The target is an HPr family phosphocarrier protein from Planctomycetota: MAAAPPPIREVELELGNRHGLHLRPATRFAQEAMRWKSEVRVSADGTEVNGKSILMLTSLAAERGTRLRVRAEGEDAADCLAALEALVRSRFGEEPPSAAGETSPAGGA

The starting binder is an 80-residue minibinder: DSAVMRLFRRELGPEDYRLLEKAGPFVARLGEDEEDLEEYLRLVEGELFELFSKYFSEEEARELVEAFKEYLREVWRAAR

The predicted pose of the binder on its target:
Amino acid sequence: MAAAPPPIREVELELGNRHGLHLRPATRFAQEAMRWKSEVRVSADGTEVNGKSILMLTSLAAERGTRLRVRAEGEDAADCLAALEALVRSRFGEEPPSAAGETSPAGGA
Amino acid sequence: DSAVMRLFRRELGPEDYRLLEKAGPFVARLGEDEEDLEEYLRLVEGELFELFSKYFSEEEARELVEAFKEYLREVWRAAR
């Protein structure tokens, strides 16, 4: 008797943030994925990488507008994927550009 | 081309070598802010150590992490 396969969830997400899977978004994605037990795979343009690896995520070079296919496999796959989806939809916590051209202050400001 | 990348081509498994090979192009595109480069290097240091530890002693892996980081700094500077 074969053991039941772990749950698998998958979603396609479009990168809406200005710089795509640049350093900070890739870092936030990997750090969020690491909080979950599920394996996480991220695919863009035919290349699939480990979603818990900053090295691999940055290697995708995925830009704004790229459609990512995110797959989570494990007992917590549904919750994992929901968390990753929320992160992408919030544009990784990046502030949108203001109409006045201002951005959030950096560092100690 | 670089001595450290030639070592990696000889000693690492092909998937790991190809992963490291992609870091150069990524850092070349990071833009003008050196703090972004240094943040990237800090963030991937642990992954690099784990990767090198599959092939080398812990002491050697630490040395290679620093050598690879310096290679990436050179790539970043050359792209300016």

The site comprises the target's helical residues Leu23, Thr27, Ile54, Leu55, Met56, Thr58 and Ser59, with His22 and Ser53 in loops and Thr47 in a strand. The binder meets it with Leu19, Lys22 and Phe26 from helix 2, and Asp36, Tyr40, Leu43, Val44 and Glu47 from helix 3. All structures and effects on binding described here are computed, not measured.

Design 1 makes four changes to the starting binder: F26W, R29E, E39W and L48V. Phe26 rests against the target's Leu23 and Thr58, Glu39 grazes Leu23 and Arg24, Leu48 grazes Leu55, and Arg29 has no consistent partner. The set is predicted to be very harmful and is dropped. No reliable complex emerges; two bulky tryptophans may crowd the area around Leu23, but the changes cannot be separated.

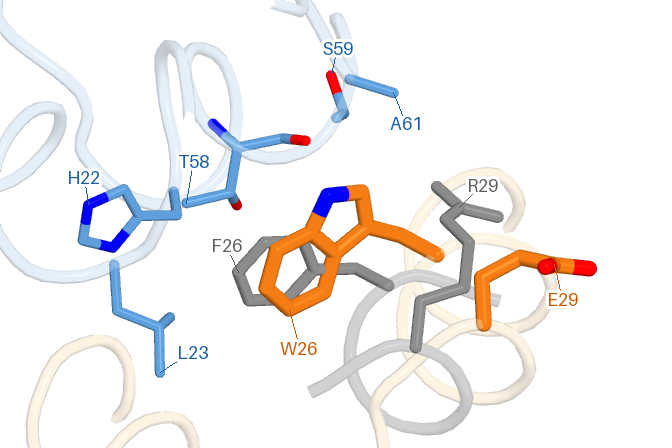
F26W and R29E near the target's His22, Leu23 and Thr58, with old side chains in gray, new ones in orange and target residues in blue. Dashes in these pictures mark polar contacts in a single prediction; the discussion ignores those that don't recur across predictions.

Design 2 pairs L19I with D36E. Leu19 lies against the target's Leu55 and Met56, and Asp36 forms a salt bridge with its Arg24. The pair is predicted to be helpful, and this becomes the running best. Ile19 keeps both hydrophobic partners and adds Ser59, while Glu36 gives up the salt bridge and only brushes Leu23. That bridge therefore seems dispensable, although the gain cannot be assigned to either change.

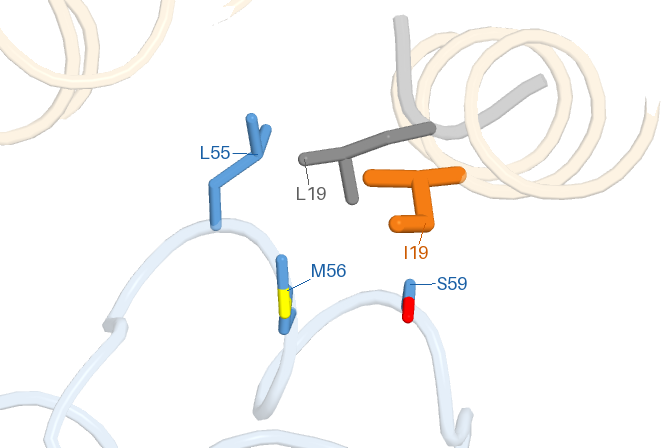
L19I beside the target's Leu55, Met56 and Ser59.

Design 3 applies E36K and E39Y to two glutamates that each skim the target's Leu23. The predicted effect is severely damaging, and neither is kept. Lys36 sits more firmly on Leu23, and Tyr39 lightly meets Leu23 and Thr27. These contacts do not explain the loss, but replacing two acids and adding a positive charge near the target's Arg24 may be unfavorable.

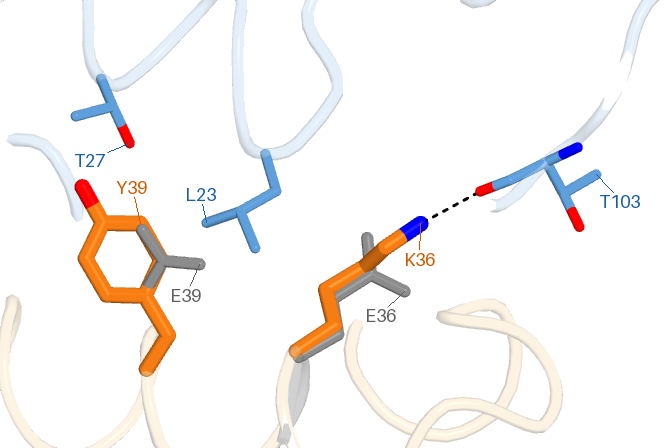
E36K and E39Y with the target's Leu23, Thr27 and Thr103, the old binder superposed on the new pose.

Design 4 combines F26Y, L30Y, Y40Q and L43V. In the running best, Phe26 contacts the target's His22, Leu23 and Thr58, Leu30 contacts His22, Tyr40 contacts Leu23, and Leu43 spans Thr27 and Ile54. Together the changes are predicted to be highly harmful and are discarded. The binder cannot be placed with confidence, possibly because Gln40 and Val43 remove much of the nonpolar surface that covers Leu23 and Ile54.

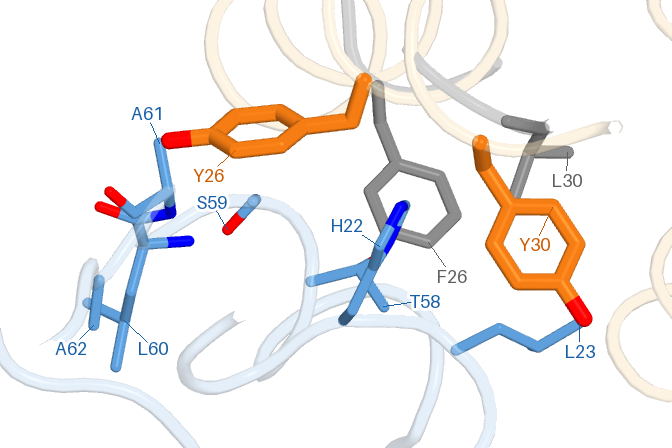
F26Y and L30Y superposed on the earlier pose, near the target's His22, Leu23 and Thr58.

Design 5 introduces L43E and L48N, replacing the leucines that lie against the target's Thr27 and Ile54 and against its Leu55, respectively. This is predicted to be very damaging, so both leucines stay. The model finds no dependable binding arrangement. A carboxylate and an amide would shed water at these largely nonpolar surfaces with little in return, which is a plausible cause.

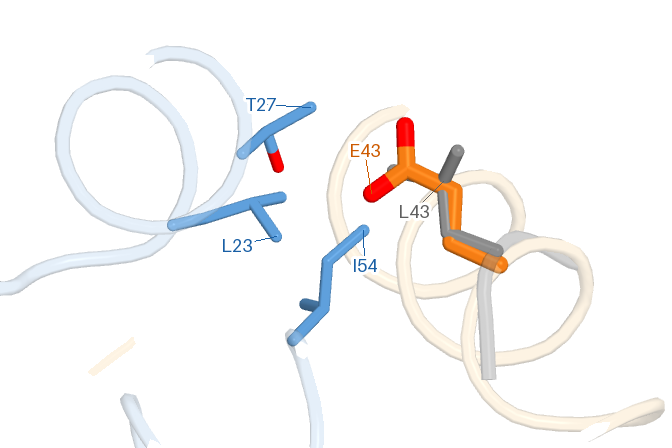
L43E superposed on the earlier pose, with the target's Leu23, Thr27 and Ile54.

Design 6 carries L30F and L43M. Leu30, in a binder loop, touches the target's His22, and Leu43 touches Thr27 and Ile54. A strongly harmful effect is predicted, leaving the running best in place. Phe30 has no regular partner and Met43 retains only Thr27. A new salt bridge from Glu39 to the target's Arg24 and added packing of Glu47 against Ile54 do not compensate. Shape may matter here as well as hydrophobicity.

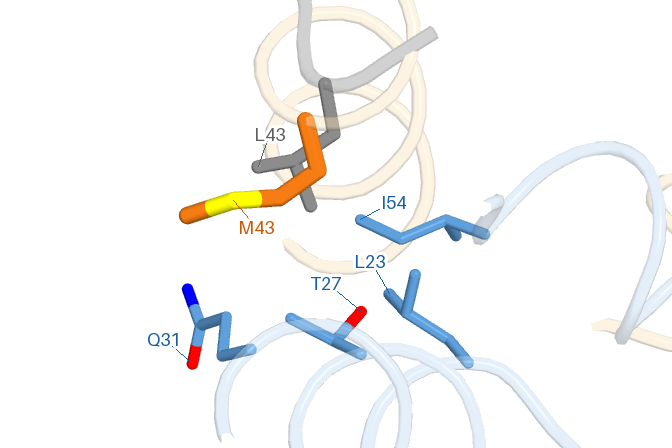
L43M among the target's Leu23, Thr27, Gln31 and Ile54.

Design 7 joins F26L to E47N. Phe26 covers the target's His22, Leu23 and Thr58. Glu47 lies against Ser53 and Leu55, and hydrogen-bonds to Ser53 and to the backbone of Ile54 and Leu55. The combination is predicted to be severely damaging and is rejected. No trustworthy pose results. Glu47 appears to cap the start of a target helix, where backbone NH groups are exposed, and a shorter, neutral asparagine would do this poorly. Losing the ring at position 26 may also contribute.

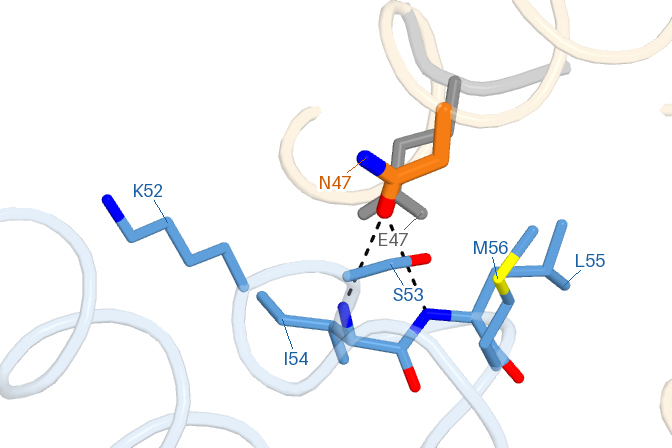
E47N beside the target's Ser53, Ile54, Leu55 and Met56.

Design 8 comprises I19L, K22M, F26Y and L48F. Ile19 contacts the target's Leu55, Met56 and Ser59; Lys22 contacts Ser59; Phe26 contacts His22, Leu23 and Thr58; and Leu48 contacts Leu55. The group is predicted to be very harmful, and none of it is retained. The placement of the binder becomes uncertain. Leu19 is already compatible with the starting complex, so suspicion falls more on the lost charge at position 22, the added hydroxyl at 26 or the extra bulk at 48.

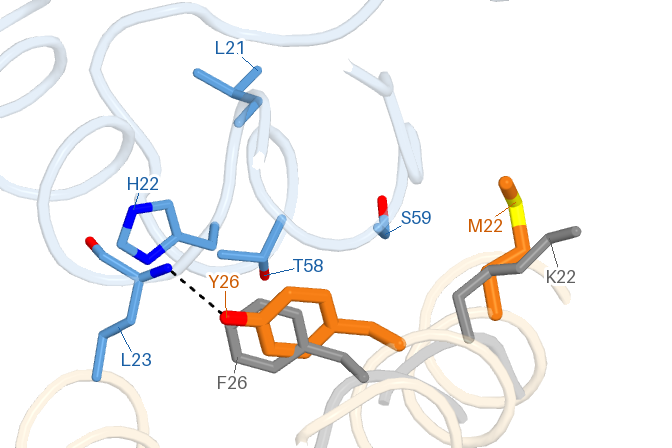
F26Y and K22M near the target's His22, Leu23, Thr58 and Ser59.

Design 9 has the single change K22V, at a lysine that rests on the target's Ser59. It is predicted to be highly damaging, and Lys22 remains. Valine still reaches Ser59, so the contacts alone do not account for the result. The lysine's length or charge may matter, or the β-branched valine may suit helix 2 less well.

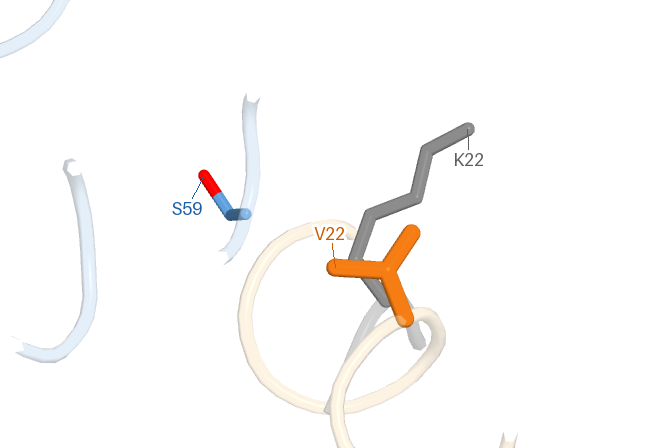
K22V next to the target's Ser59.

Design 10 brings together I19P, R29M, L30A and E39R. Ile19 meets the target's Leu55, Met56 and Ser59, and Leu30 meets His22. Arg29 brushes His19, His22 and Ala61, and Glu39 brushes Leu23. The prediction is that the set is strongly harmful, and it is not adopted. Pro19 keeps Leu55 and Met56, Met29 and Ala30 lack stable partners, and Arg39 skims Thr27 and Gln31. The binder's Glu47 and Leu48 also lose their packing against Leu55. Proline may distort helix 2, although the other changes could share responsibility.

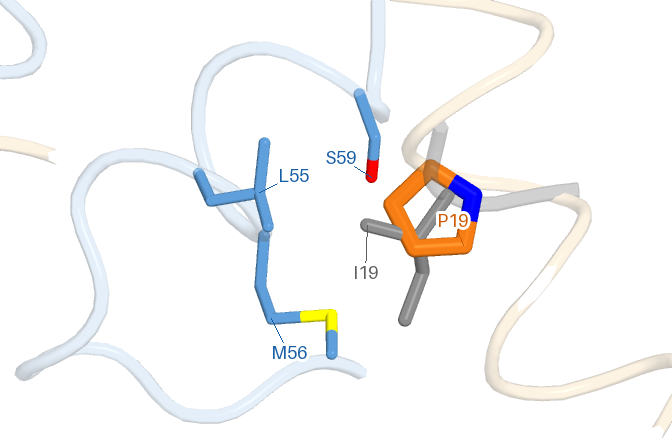
I19P with the target's Leu55, Met56 and Ser59, the old binder superposed on the new pose.

Design 11 makes only E63R, in the binder's helix 4, where Glu63 has no persistent contact with the target. The change is predicted to be advantageous and joins L19I and D36E in the running best. Arg63 does not engage the target either, so no contact explains the gain. An indirect effect on the acidic binder's charge balance or fold is possible.

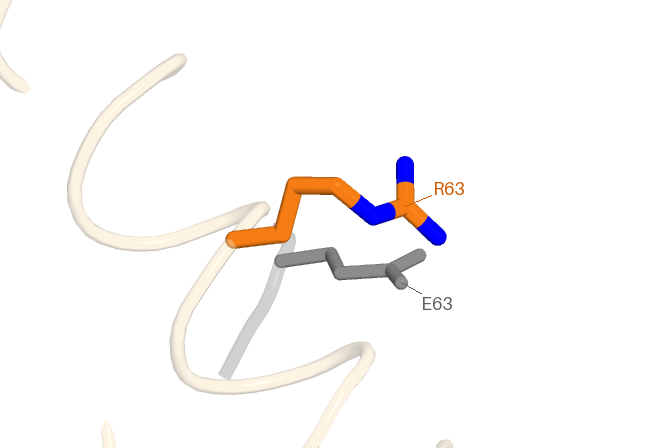
E63R, with no target residue close enough to be drawn.

Design 12 couples Y40A with E47Y. Tyr40 lies against the target's Leu23, and Glu47 holds its hydrogen bonds to Ser53 and the Ile54 and Leu55 backbone. Predicted to be very damaging, the pair is set aside. No credible complex is obtained. Alanine probably leaves Leu23 less covered, while a tyrosine ring cannot reproduce the carboxylate's hydrogen-bond pattern.

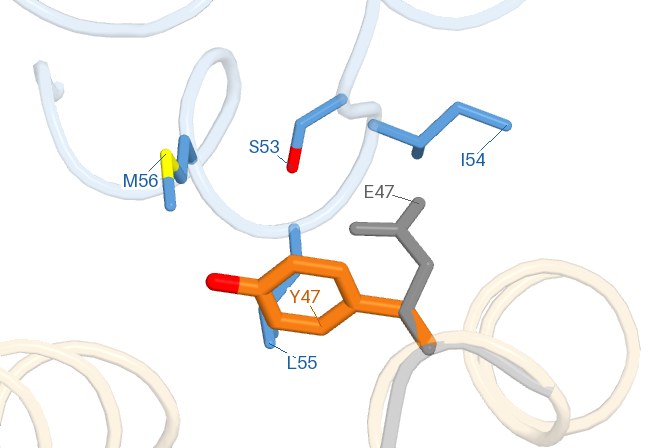
E47Y superposed on the earlier pose, with the target's Ser53, Ile54 and Leu55.

Design 13 consists of L43N and L51I. Leu43 sits against the target's Thr27 and Ile54, whereas Leu51 only grazes Leu55. These changes are predicted to be severely harmful and are not carried forward. Ile51 keeps the same light contact, but Asn43 now only skims its two partners. The smaller, polar side chain at position 43 is thus the likelier cause.

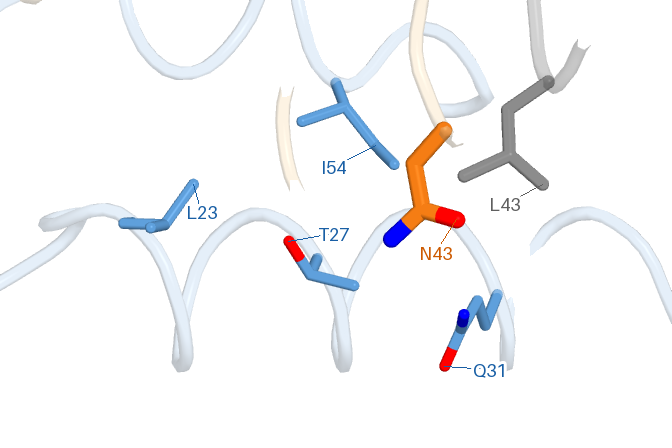
L43N among the target's Leu23, Thr27, Gln31 and Ile54.

Design 14 uses F26L with E47F, altering the ring against the target's His22, Leu23 and Thr58 and the carboxylate at Ser53, Ile54 and Leu55. The outcome is predicted to be highly damaging, and the running best stands. The model cannot settle on a pose. Although Leu55 is hydrophobic, phenylalanine offers the adjacent backbone no hydrogen-bond acceptor; the share due to F26L remains unresolved.

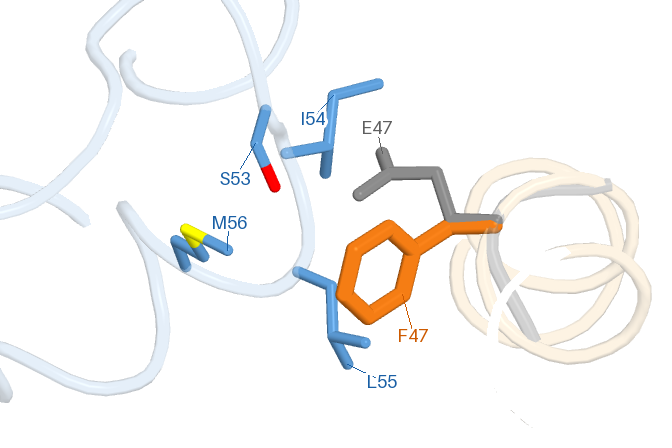
E47F superposed on the earlier pose, beside the target's Ser53, Ile54 and Leu55.

Design 15 contains I19T and E47A. Ile19 here contacts the target's Leu55 and Met56, and Glu47 bonds to Ser53 and the neighboring backbone. Together they are predicted to be very harmful, and both are dropped. Thr19 and Ala47 each touch only Leu55, the hydrogen bonds from position 47 disappear, and the binder's Val44 loses Ile54. The smaller side chains appear to weaken both the polar and the nonpolar contacts of this patch.

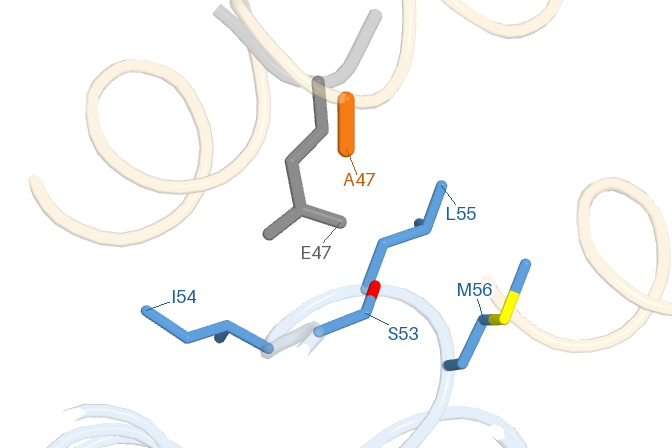
E47A with the target's Ser53, Ile54, Leu55 and Met56.

Design 16 makes E47R alone, at the glutamate bonded to the target's Ser53 and the backbone of Ile54 and Leu55. The change is predicted to be severely damaging, so Glu47 is kept. No reliable pose remains. Arginine presents a positive charge and hydrogen-bond donors to a site that seems to need acceptors. This isolated change supports the view that losing Glu47 contributes to the results of designs 7, 12, 14 and 15.

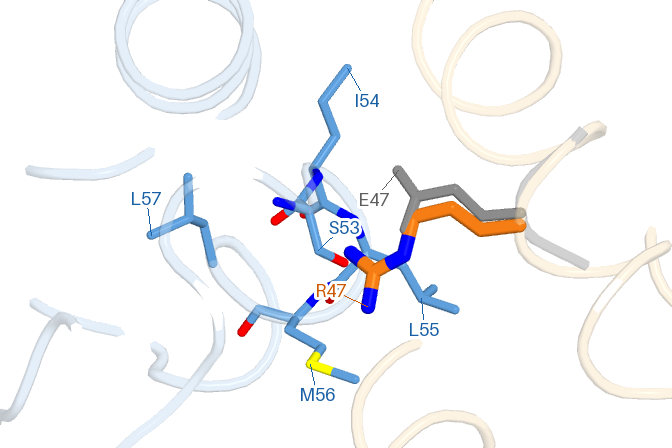
E47R superposed on the earlier pose, near the target's Ser53, Ile54 and Leu55.

Design 17 includes E11K, I19L, P25A and R29K. Ile19 touches the target's Leu55 and Met56, Arg29 grazes Ala61, and Glu11 and Pro25 have no lasting partners. The set is predicted to be helpful, and all four changes enter the running best. The restored Leu19 keeps both contacts, Lys11, Ala25 and Lys29 stay clear of the target, and the binder's Leu43 gains Leu23. Replacing a proline may steady helix 2, and E11K shifts the charge in the same direction as E63R, but no single change can be credited.

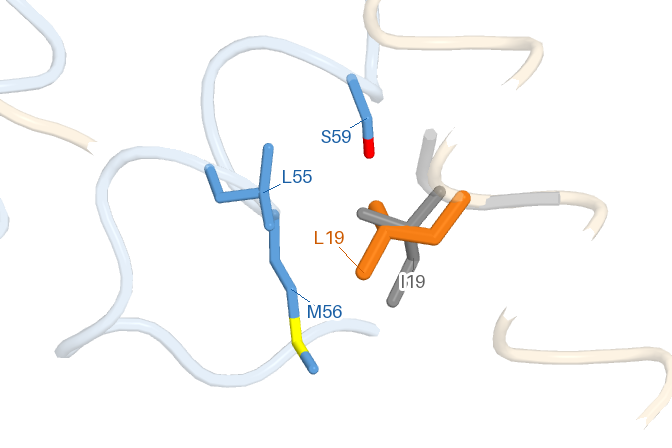
I19L beside the target's Leu55, Met56 and Ser59.

Design 18 applies F26W and L30H. Phe26 lies against the target's His22, Leu23 and Thr58, and Leu30 just reaches His22. The predicted effect is strongly harmful, and neither change is retained. Trp26 adds Leu21, Ala61 and a hydrogen bond to the Thr58 backbone, and His30 rests on His22. The binder's Glu36 gains Arg24 and its Tyr40 gains Ile54. However, Glu36 loses a hydrogen bond to His22, and Glu39 and Leu43 both lose Leu23. The new rings may win local contacts at the cost of shifting helix 3.

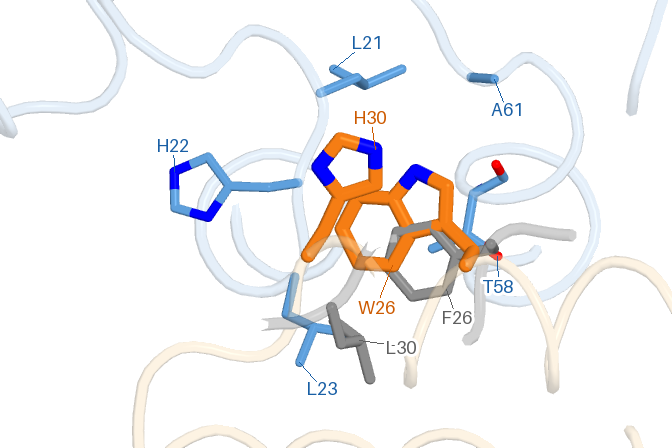
F26W and L30H with the target's Leu21, His22, Leu23, Thr58 and Ala61.

Design 19 pairs L43Y with L48A. Leu43 contacts the target's Leu23, Thr27 and Ile54, and Leu48 brushes Leu55. The pair is predicted to be very damaging and is rejected. Tyr43 keeps Thr27 and Ile54 and hydrogen-bonds to Gln31, but gives up Leu23, while Ala48 falls out of contact. The binder's Tyr40 also loses Thr58, and its Val44 loses Ile54. One added hydrogen bond apparently does not offset the looser packing.

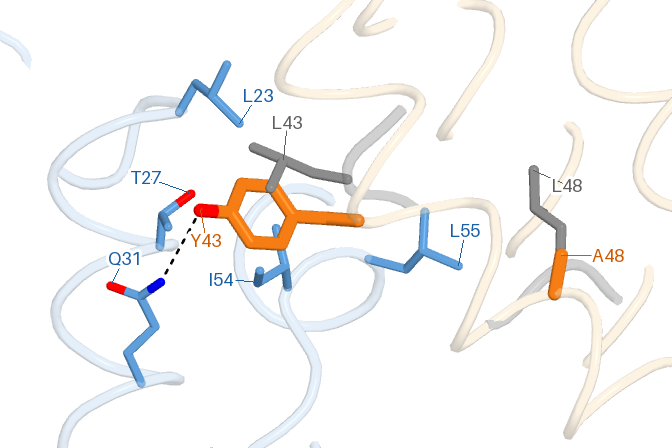
L43Y and L48A with the target's Leu23, Thr27, Gln31, Ile54 and Leu55.

The best design overall is design 17, which differs from the start by E11K, P25A, R29K, D36E and E63R. Its modelled interface is confident, and it is predicted to bind far better than the starting binder. Its sequence is: DSAVMRLFRRKLGPEDYRLLEKAGAFVAKLGEDEEELEEYLRLVEGELFELFSKYFSEEEARRLVEAFKEYLREVWRAAR

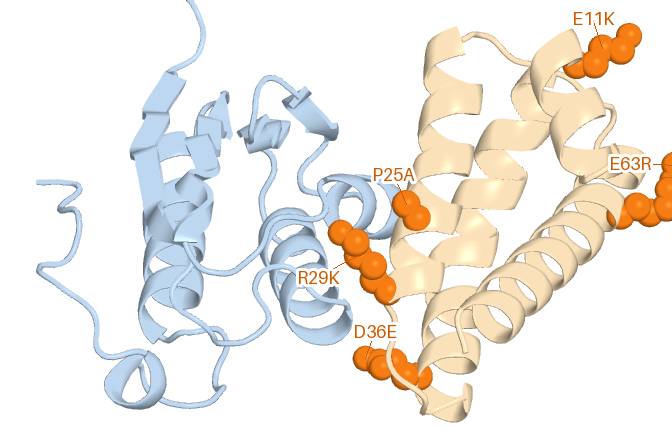
The final complex, with the target in pale blue, the binder in pale orange and the side chains that differ from the start as orange spheres.

For this target, the predictions favor a glutamate at binder position 47, accepting hydrogen bonds from Ser53 and the backbone of Ile54 and Leu55, next to closely fitted hydrophobic side chains. These are leucine or isoleucine at 19 against Leu55 and Met56, Phe26 and Tyr40 against Leu23 and Thr58, Leu43 across Leu23, Thr27 and Ile54, and Val44 against Ile54 and Leu55. At the rim, they favor Lys22 on Ser59, Glu36 bonded to His22 and Glu39 beside Leu23, with no apparent need for a salt bridge to Arg24.

The predictions argue against replacing Glu47, putting valine at 22, or exchanging Phe26 or Leu43 for larger, smaller or more polar residues, although the evidence at 26 and 43 comes only from combined changes. Extra contacts that displace existing packing are also disfavored. Most retained changes lie outside the contact surface, which suggests preserving the core interface and looking for gains in the binder's helix stability and surface charge.